# A nanobody against a Sphingobacterium response regulator

A surface that mixes nonpolar side chains, backbone polar groups and charged residues makes competing demands on a binder. Covering the nonpolar parts releases water, but any polar group buried along the way needs a new partner. A response regulator from Sphingobacterium poses this problem where its helices, strands and loops meet, and the binder here is a nanobody. All structures and binding outcomes in this account are computer predictions, not measurements.

Target sequence: MKNLIIILFGKNEEILHTLQRIITGTSGWQAVIQQDLSTCKKYLSSYPVDILLLSSGLSTLEETEIMDHLSYLDHPIGLIKHYGGGSGLLKNEIYSLFPDLIPSK

Starting nanobody: QVQLQESGGGLVQAGGSLRLSCAASGTTSNTFYMGWYRQAPGKERELVAGIYAQGITNYADSVKSRFTISRDNAKNTVYLQMNSLKPEDTAVYYCAADVYSGGRERYWGQGTQVTVSS

This is the structural model for those sequences.
């Protein structure tokens, strides 16, 4: 079982909950919803996270600040910008980032 | 294991340009991010520019509009075009690669010296 922890950072609750359902439908994958910049930064600094996913509603300042925060961390975290809201593309974006997760056959 | 080989550093006059290259070799199939960091004497290593495999870039504020990062995925190589160089850009420049293979790991190059004279 491959464990994956994804932060979903955005402002649109309906989109965030839809993405969370899709992610948690895969065994071992977890999604943590964050809507506030300062708590999102704290979470990234405090817990192991594999992917930060940026969702709808973020300001340019919030995007810039969270991406700058990632570069300050001494461990690598993947980044996905998922503003189109297309839930059917989410797994493809994750697999493109981490091809090792693609199921065999 | 990923190995990184940097090239393109050197001595240049203020206002000049340099292009750094970093080629990744070894087990490179799961590299999701590559970036340039720099460290001046007596200072901490800082981000200069980074690029994700899907093309998303980020830059330090001090180099925005002057530096451009690009990536050739077929060659597993990133480039840093540095224009309008200033003496404060003088540092050792390090390439880094982030890999996901059963976990997340970062690999570092040996560094290349960039010296900008006034």
């Amino acid at each position: 079982m491959k464990n994956l922890i994804i932060i979903l950072f955005g402002k649109n609750e309906e989109i965030l909950h839809t993405l969370q359902r899709i992610i948690t439908g895969t065994s071992g994958w977890q999604a943590v919803i964050q809507q506030d910049l300062s708590t999102c930064k704290k979470y990234l600094s405090s817990y192991p996270v594999d992917i930060l996913l940026l969702s709808s509603g973020l300001s340019t300042l919030e995007e810039t600040e969270i991406m700058d925060h990632l570069s300050y961390l001494d461990h690598p975290i993947g980044l996905i910008k998922h503003y189109g809201g297309g839930s059917g593309l989410l797994k493809n974006e994750i697999y493109s980032l981490f091809p090792d997760l693609i199921p065999s056959k | 294991q990923v190995q990184l080989q940097e090239s393109g550093g050197g001595l240049v006059q203020a206002g000049g340009s340099l292009r750094l290259s970093c080629a990744a070799s070894g087990t490179t199939s799961n590299t999701f991010y590559m970036g340039w960091y720099r460290q001046a004497p007596g200072k901490e290593r800082e981000l200069v520019a980074g690029i994700y495999a899907q093309g998303i870039t980020n830059y330090a504020d001090s180099v925005k509009s002057r530096f451009t990062i690009s990536r050739d995925n077929a060659k597993n190589t990133v480039y840093l075009q540095m224009n309008s160089l200033k003496p404060e850009d003088t540092a050792v420049y390090y390439c880094a690669a982030d890999v996901y293979s059963g976990g997340r790991e970062r690999y570092w190059g040996q560094g290349t010296q960039v010296t900008v004279s006034s």

Residues are numbered sequentially along each chain, not by an antibody scheme. Substitutions are always in the binder, and each variant is built on the best design so far.

## The aromatic contacts

Relative to the starting design, F32I with Y100K makes a far poorer predicted binder. F32, in CDR1, originally lies against the target's P76, I77, G78, L97 and F98, while Y100, in CDR3, meets its F98 and L101. The variant has no reliable pose. Stripping both rings from a nonpolar surface is a plausible cause, but their effects cannot be separated.

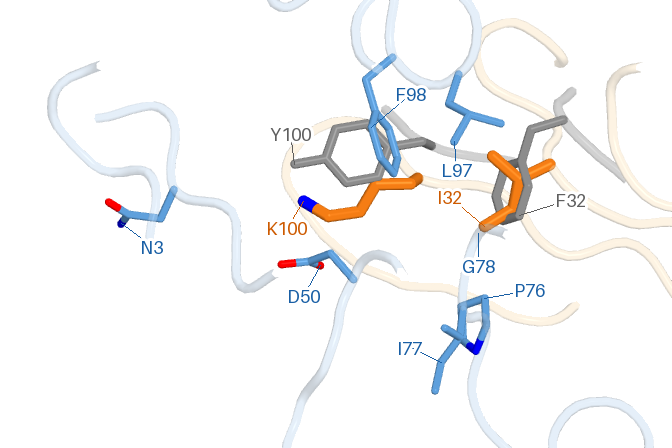
F32I and Y100K near the target's P76, L97 and F98, with old side chains gray, new ones orange and target residues blue. Here and below, any dashes link polar atoms that lie close in one sampled model; the text follows the consensus of the predictions, so the two can differ.

Following Y52N with Y100F, predicted affinity is maintained, although the pose is different. CDR2 residue 52 leaves the target's G78 and L79 to touch P76 and hydrogen-bond to its backbone. Residue 100 moves to the target's Y47 and P48. The tie therefore says little about either residue in the original pose, and the starting design is kept.

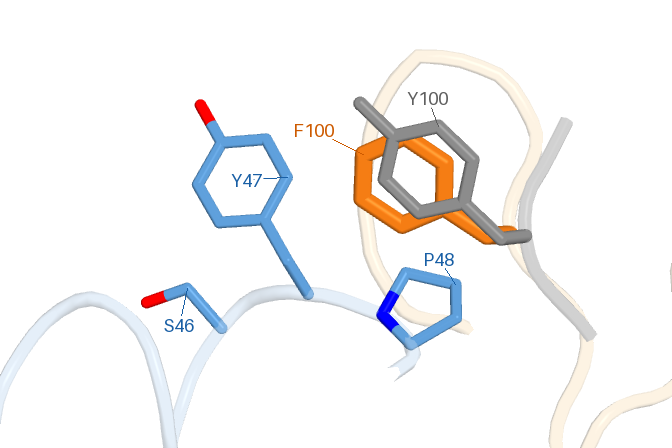
Y100F near the target's Y47 and P48, with the old binder laid onto the new pose.

## CDR2 and the helices

For N58L, the model indicates essentially unaltered binding. Asparagine only grazes the target's M67 and S71, whereas leucine settles against M67, a suitable nonpolar partner. The binder's F32 meanwhile loses the target's P76, perhaps offsetting any gain. The substitution is not retained.

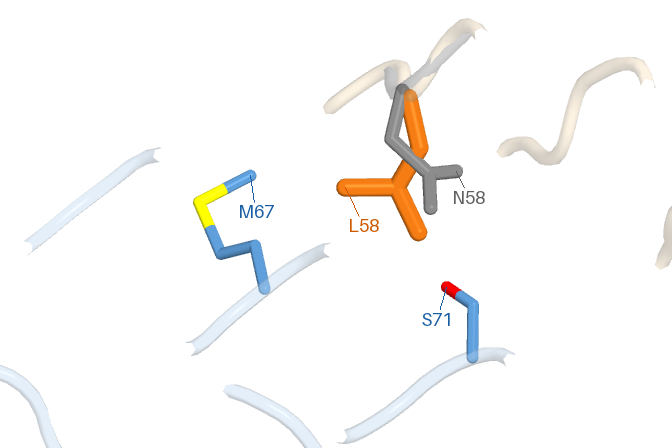
N58L beside the target's M67 and S71.

The A53V form is predicted to perform far better than the best design so far, and takes its place. Alanine makes no lasting contact, and valine just reaches the target's S96 and L97. So light a touch hardly explains so large a gain. The branched side chain may also steady CDR2.

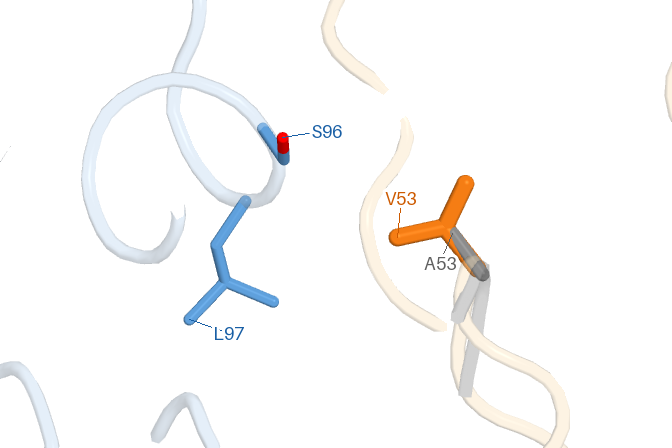
A53V beside the target's S96 and L97.

## CDR3 and the proline loop

If you make R104S, predicted binding goes up, and this substitution is carried forward too. Arginine forms a salt bridge with the target's D50, hydrogen-bonds to the backbone of V49 and P76, and rests against D50 and P76. Serine keeps only the packing against P76. The contacts do not explain the gain, though immobilizing and desolvating this arginine may cost more than its bonds repay.

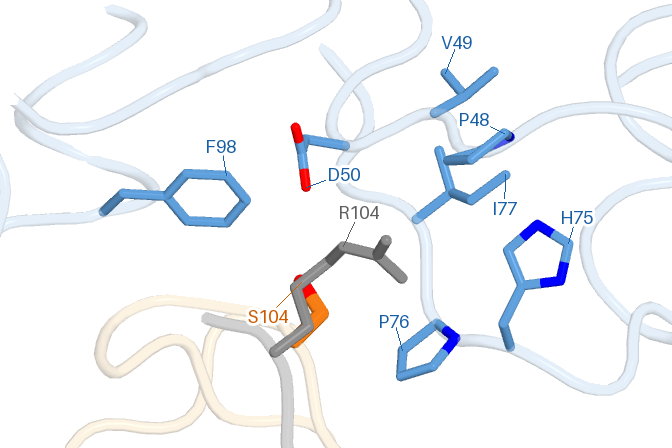
R104S near the target's V49, D50 and P76.

Relative to the best design so far, R106I makes a much poorer predicted binder. This arginine merely brushes the target's L73 and P76, yet no dependable pose emerges without it. Its charge or its support of CDR3 may matter more than its direct contacts.

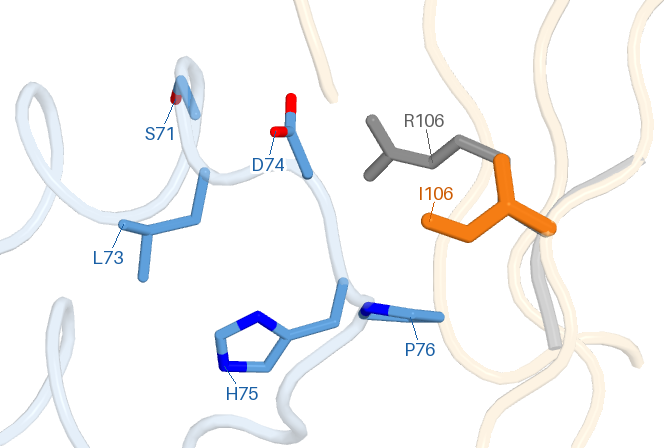
R106I near the target's L73, D74 and P76, with the variant laid onto the earlier pose.

## Between helix and strand

Predicted affinity increases following Y52W with N58L, and both are adopted. Tryptophan keeps tyrosine's contacts with the target's G78 and L79, extends to M67 and L70, and hydrogen-bonds to the backbone of I77. L58 now covers the target's M67, L70 and S71, while the binder's F32 releases P76. The pair seems to form a continuous nonpolar face against the helix. N58L alone was neutral in an earlier background, but Y52W is never tested alone, so the credit stays with the pair.

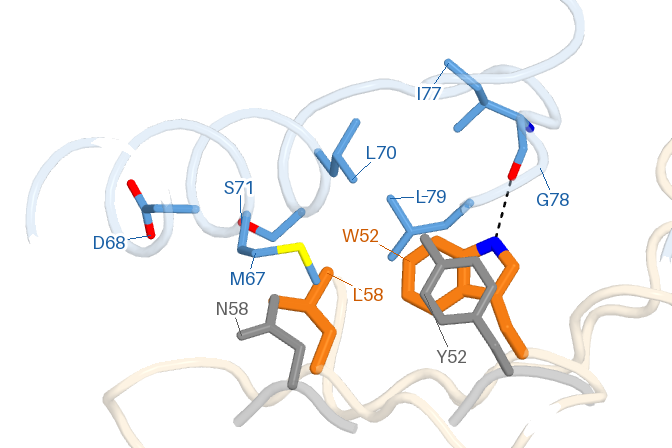
Y52W and N58L against the target's M67, L70, S71, I77 and L79.

For W52S, the model indicates severely impaired binding, with no trustworthy pose. Serine is too short to span the target's M67, L70, G78 and L79 as the indole does. This pose probably depends on a large side chain here, since the smaller asparagine was tolerated only in a different arrangement.

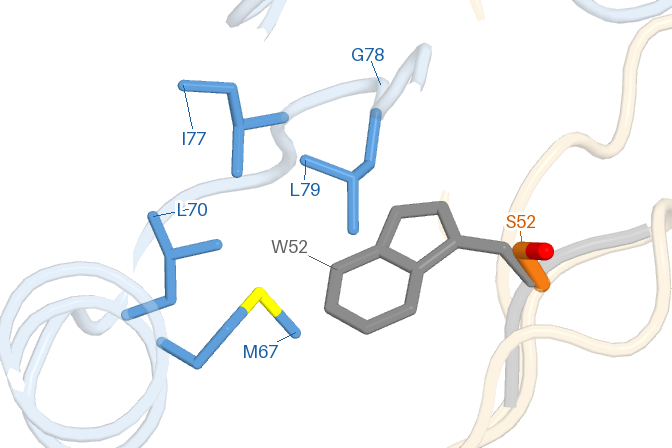
W52S near the target's M67, L70 and L79, with the variant laid onto the earlier pose.

The F32V form is predicted to perform worse than the best design so far. Valine keeps the target's G78 and F98 and gains P76, but loses I77 and L97. The pose shifts: W52 gives up G78 and its bond to I77, and L58 leaves S71. New contacts from the binder's N30, Y33 and Y37 apparently fail to compensate, suggesting that the phenyl ring helps seat CDR2.

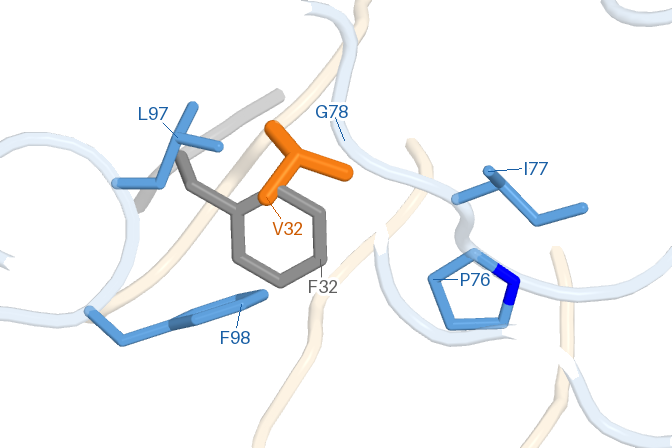
F32V among the target's P76, I77, G78, L97 and F98.

## The margins of the interface

If you make T57D with S104Y, predicted binding falls sharply. Residue 57 skims the target's M67 before and after. Y104 keeps the target's P76, adds D50 and F98, and hydrogen-bonds to D50. Elsewhere, F32 trades L97 for P76, and W52 loses G78 and its bond to I77. Either the new charge or the added bulk could be responsible.

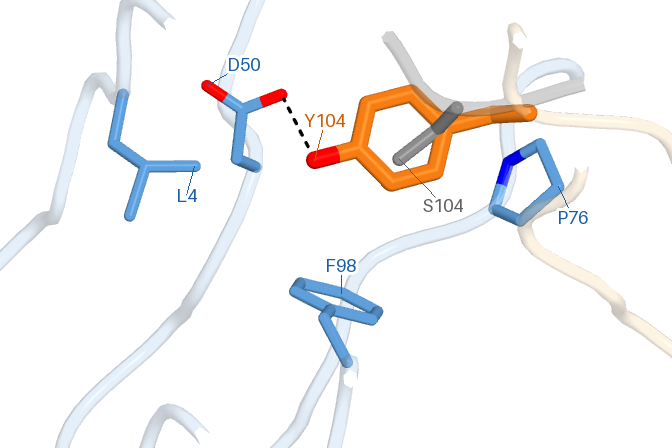
S104Y near the target's D50, P76 and F98.

Relative to the best design so far, S101G makes a poorer predicted binder. Serine lightly touches the target's D100, while glycine has no steady partner and may loosen CDR3. The wider contacts also rearrange. The binder's F32 gains P76, its Y37 hydrogen-bonds to the backbone of S71, and its L47 backbone bonds to Y72. In exchange, W52 loses G78 and its bond to I77, and V53 loses the packing it has acquired against L97.

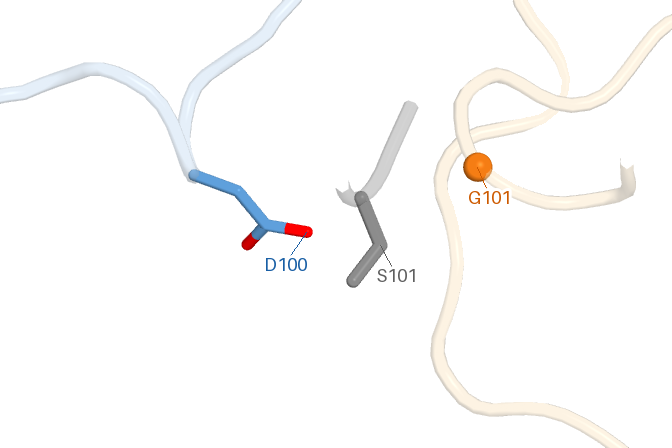
S101G beside the target's D100.

## CDR3 and the nonpolar patch

Predicted affinity decreases following Y100I. In the best design so far, tyrosine covers the target's L4, F98 and L101 and hydrogen-bonds to the backbone of N3. Isoleucine retains only F98, and the pose shifts, with the same rearrangement seen for S101G. Nonpolar character alone seems insufficient without reach.

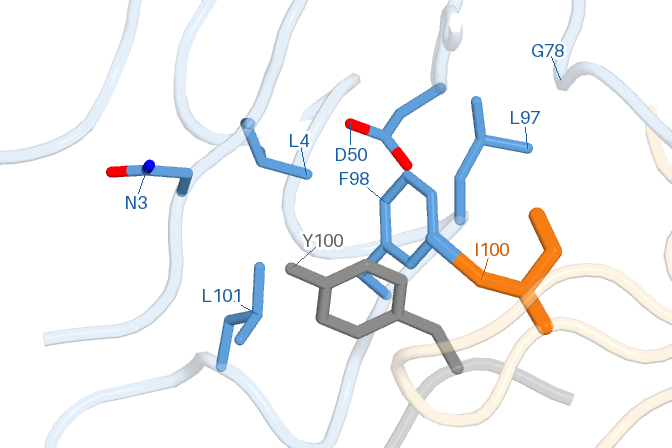
Y100I near the target's N3, L4, F98 and L101.

For L58W with Y100N, the model indicates greatly impaired binding and finds no convincing pose. Tryptophan may crowd the target's M67, L70 and S71, where leucine fits. Asparagine is short and polar for the L4, F98 and L101 patch. Neither can be blamed individually.

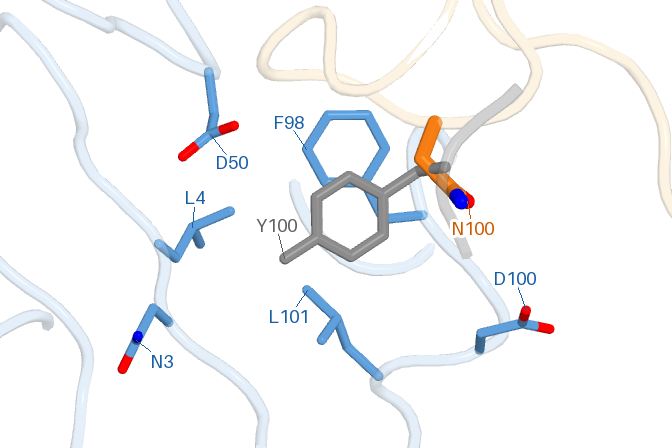
Y100N near the target's L4, F98 and L101, with the variant laid onto the earlier pose.

The Y100F form is predicted to perform on a par with the best design so far. Phenylalanine preserves the packing against the target's L4, F98 and L101 but cannot bond to N3. The hydroxyl thus appears dispensable, although tyrosine is kept.

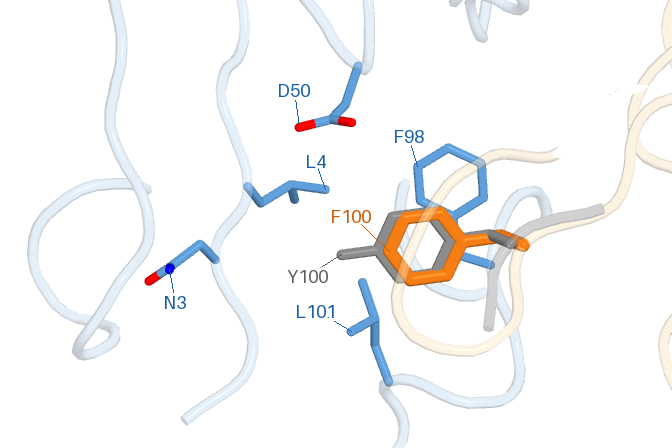
Y100F against the target's L4, F98 and L101, near N3.

## Around the CDR3 base and the CDR2 turn

If you make R106E, predicted binding drops steeply. Arginine by now rests on the target's P76, and glutamate leaves the pose unresolved. Reversing the charge near the target's D74 could cause repulsion. Since neutral isoleucine is also very costly, losing arginine itself is the likelier common cause.

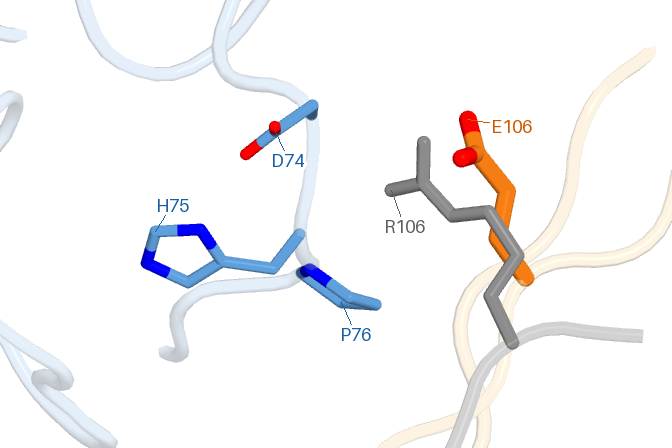
R106E near the target's D74, H75 and P76.

Relative to the best design so far, T57I makes a poorer predicted binder. Threonine's faint contact with the target's M67 disappears, while the binder's N30 gains a hydrogen bond to the target's D100. These small changes leave the decline unexplained.

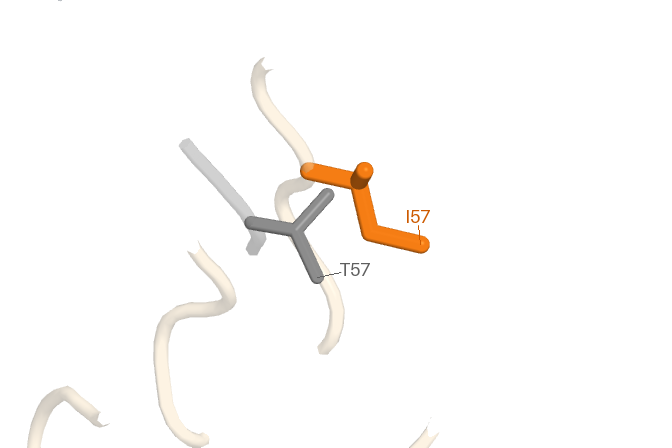
T57I, with no target residue close enough to be drawn.

Predicted affinity decreases following I56V. Isoleucine lies against the target's L79 and K81, whereas the shorter valine keeps K81 but exchanges L79 for M67. The rearrangement seen for S101G recurs. Isoleucine's extra carbon may help hold CDR2 against the strand.

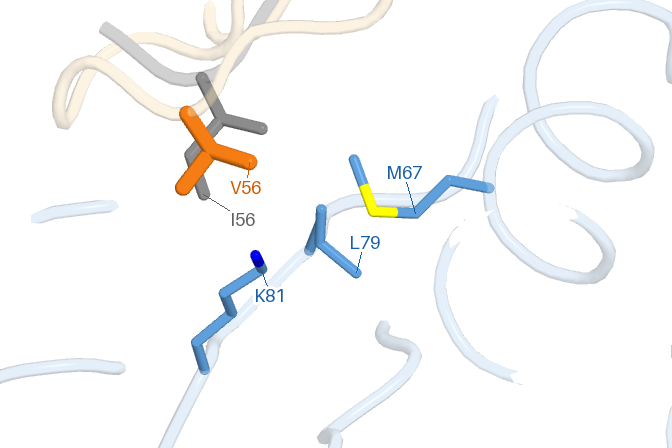
I56V near the target's M67, L79 and K81.

For V53I, the model indicates binding much as before. Valine sits against the target's L97, while isoleucine only grazes S96 and L97. Either branched side chain seems adequate, and valine stays.

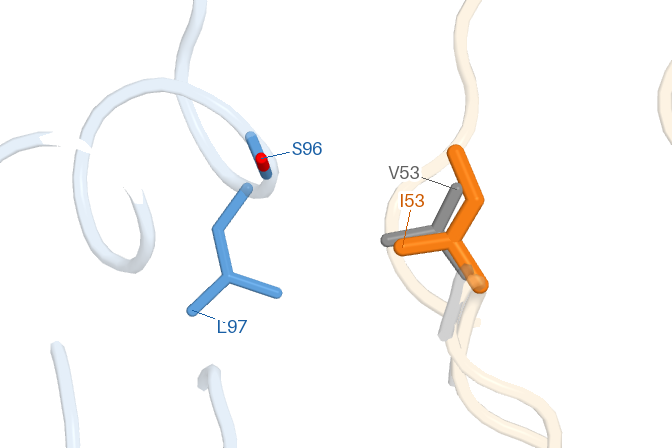
V53I beside the target's S96 and L97.

## CDR3 and the aspartates

The form with Y100R and S101K is predicted to perform about as well as the best design so far, and is not adopted. Arginine gives up the target's N3, L4 and L101, keeps F98, and forms salt bridges with D50 and D100. Lysine loses serine's light touch on D100. Charge pairing may replace the lost packing, though neither substitution is isolated. The S101G rearrangement appears here too, so it does not by itself imply weaker predicted binding.

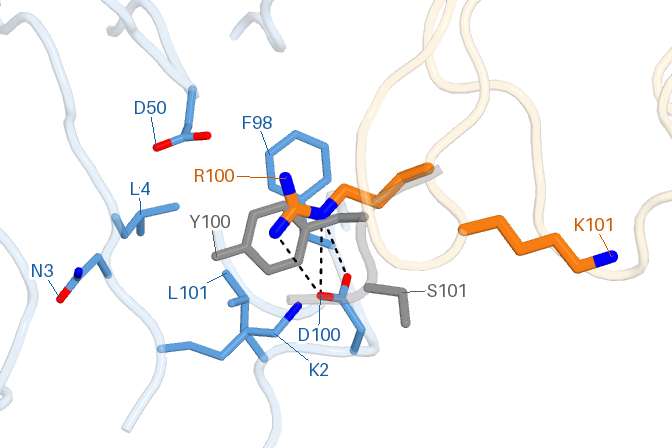
Y100R and S101K near the target's D50, F98 and D100.

## The assembled interface

The best design overall carries Y52W, A53V, N58L and R104S. It has a confidently modelled interface and is predicted to bind far better than the starting nanobody.

Final nanobody: QVQLQESGGGLVQAGGSLRLSCAASGTTSNTFYMGWYRQAPGKERELVAGIWVQGITLYADSVKSRFTISRDNAKNTVYLQMNSLKPEDTAVYYCAADVYSGGSERYWGQGTQVTVSS

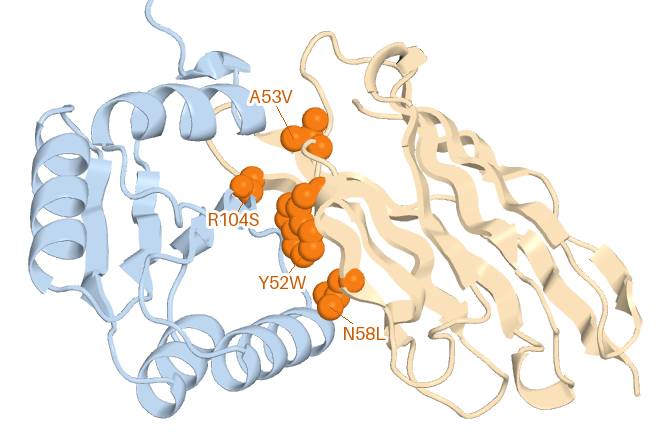
The final complex, with the target pale blue, the binder pale orange and side chains that differ from the start shown as orange spheres.

The predictions favor broad nonpolar coverage, supported by hydrogen bonds from the binder's W52 and Q54 to the target's I77 and L79 backbone. CDR2 does best with a large aromatic at 52 and leucine at 58 against the target's M67 and L70. It also prefers a branched nonpolar residue at 53 near L97, isoleucine at 56 against L79 and K81, and threonine at 57.

The target's patch around F98 favors phenylalanine at binder position 32 and tyrosine or phenylalanine at 100, with arginine there tolerated alongside K101. Beside the target's P76, serine is preferred at 104 and arginine at 106. The predictions argue against shrinking F32, W52 or I56, placing isoleucine at 57 or 100 or glycine at 101, and replacing R106. They also caution against judging a side chain by its contacts alone.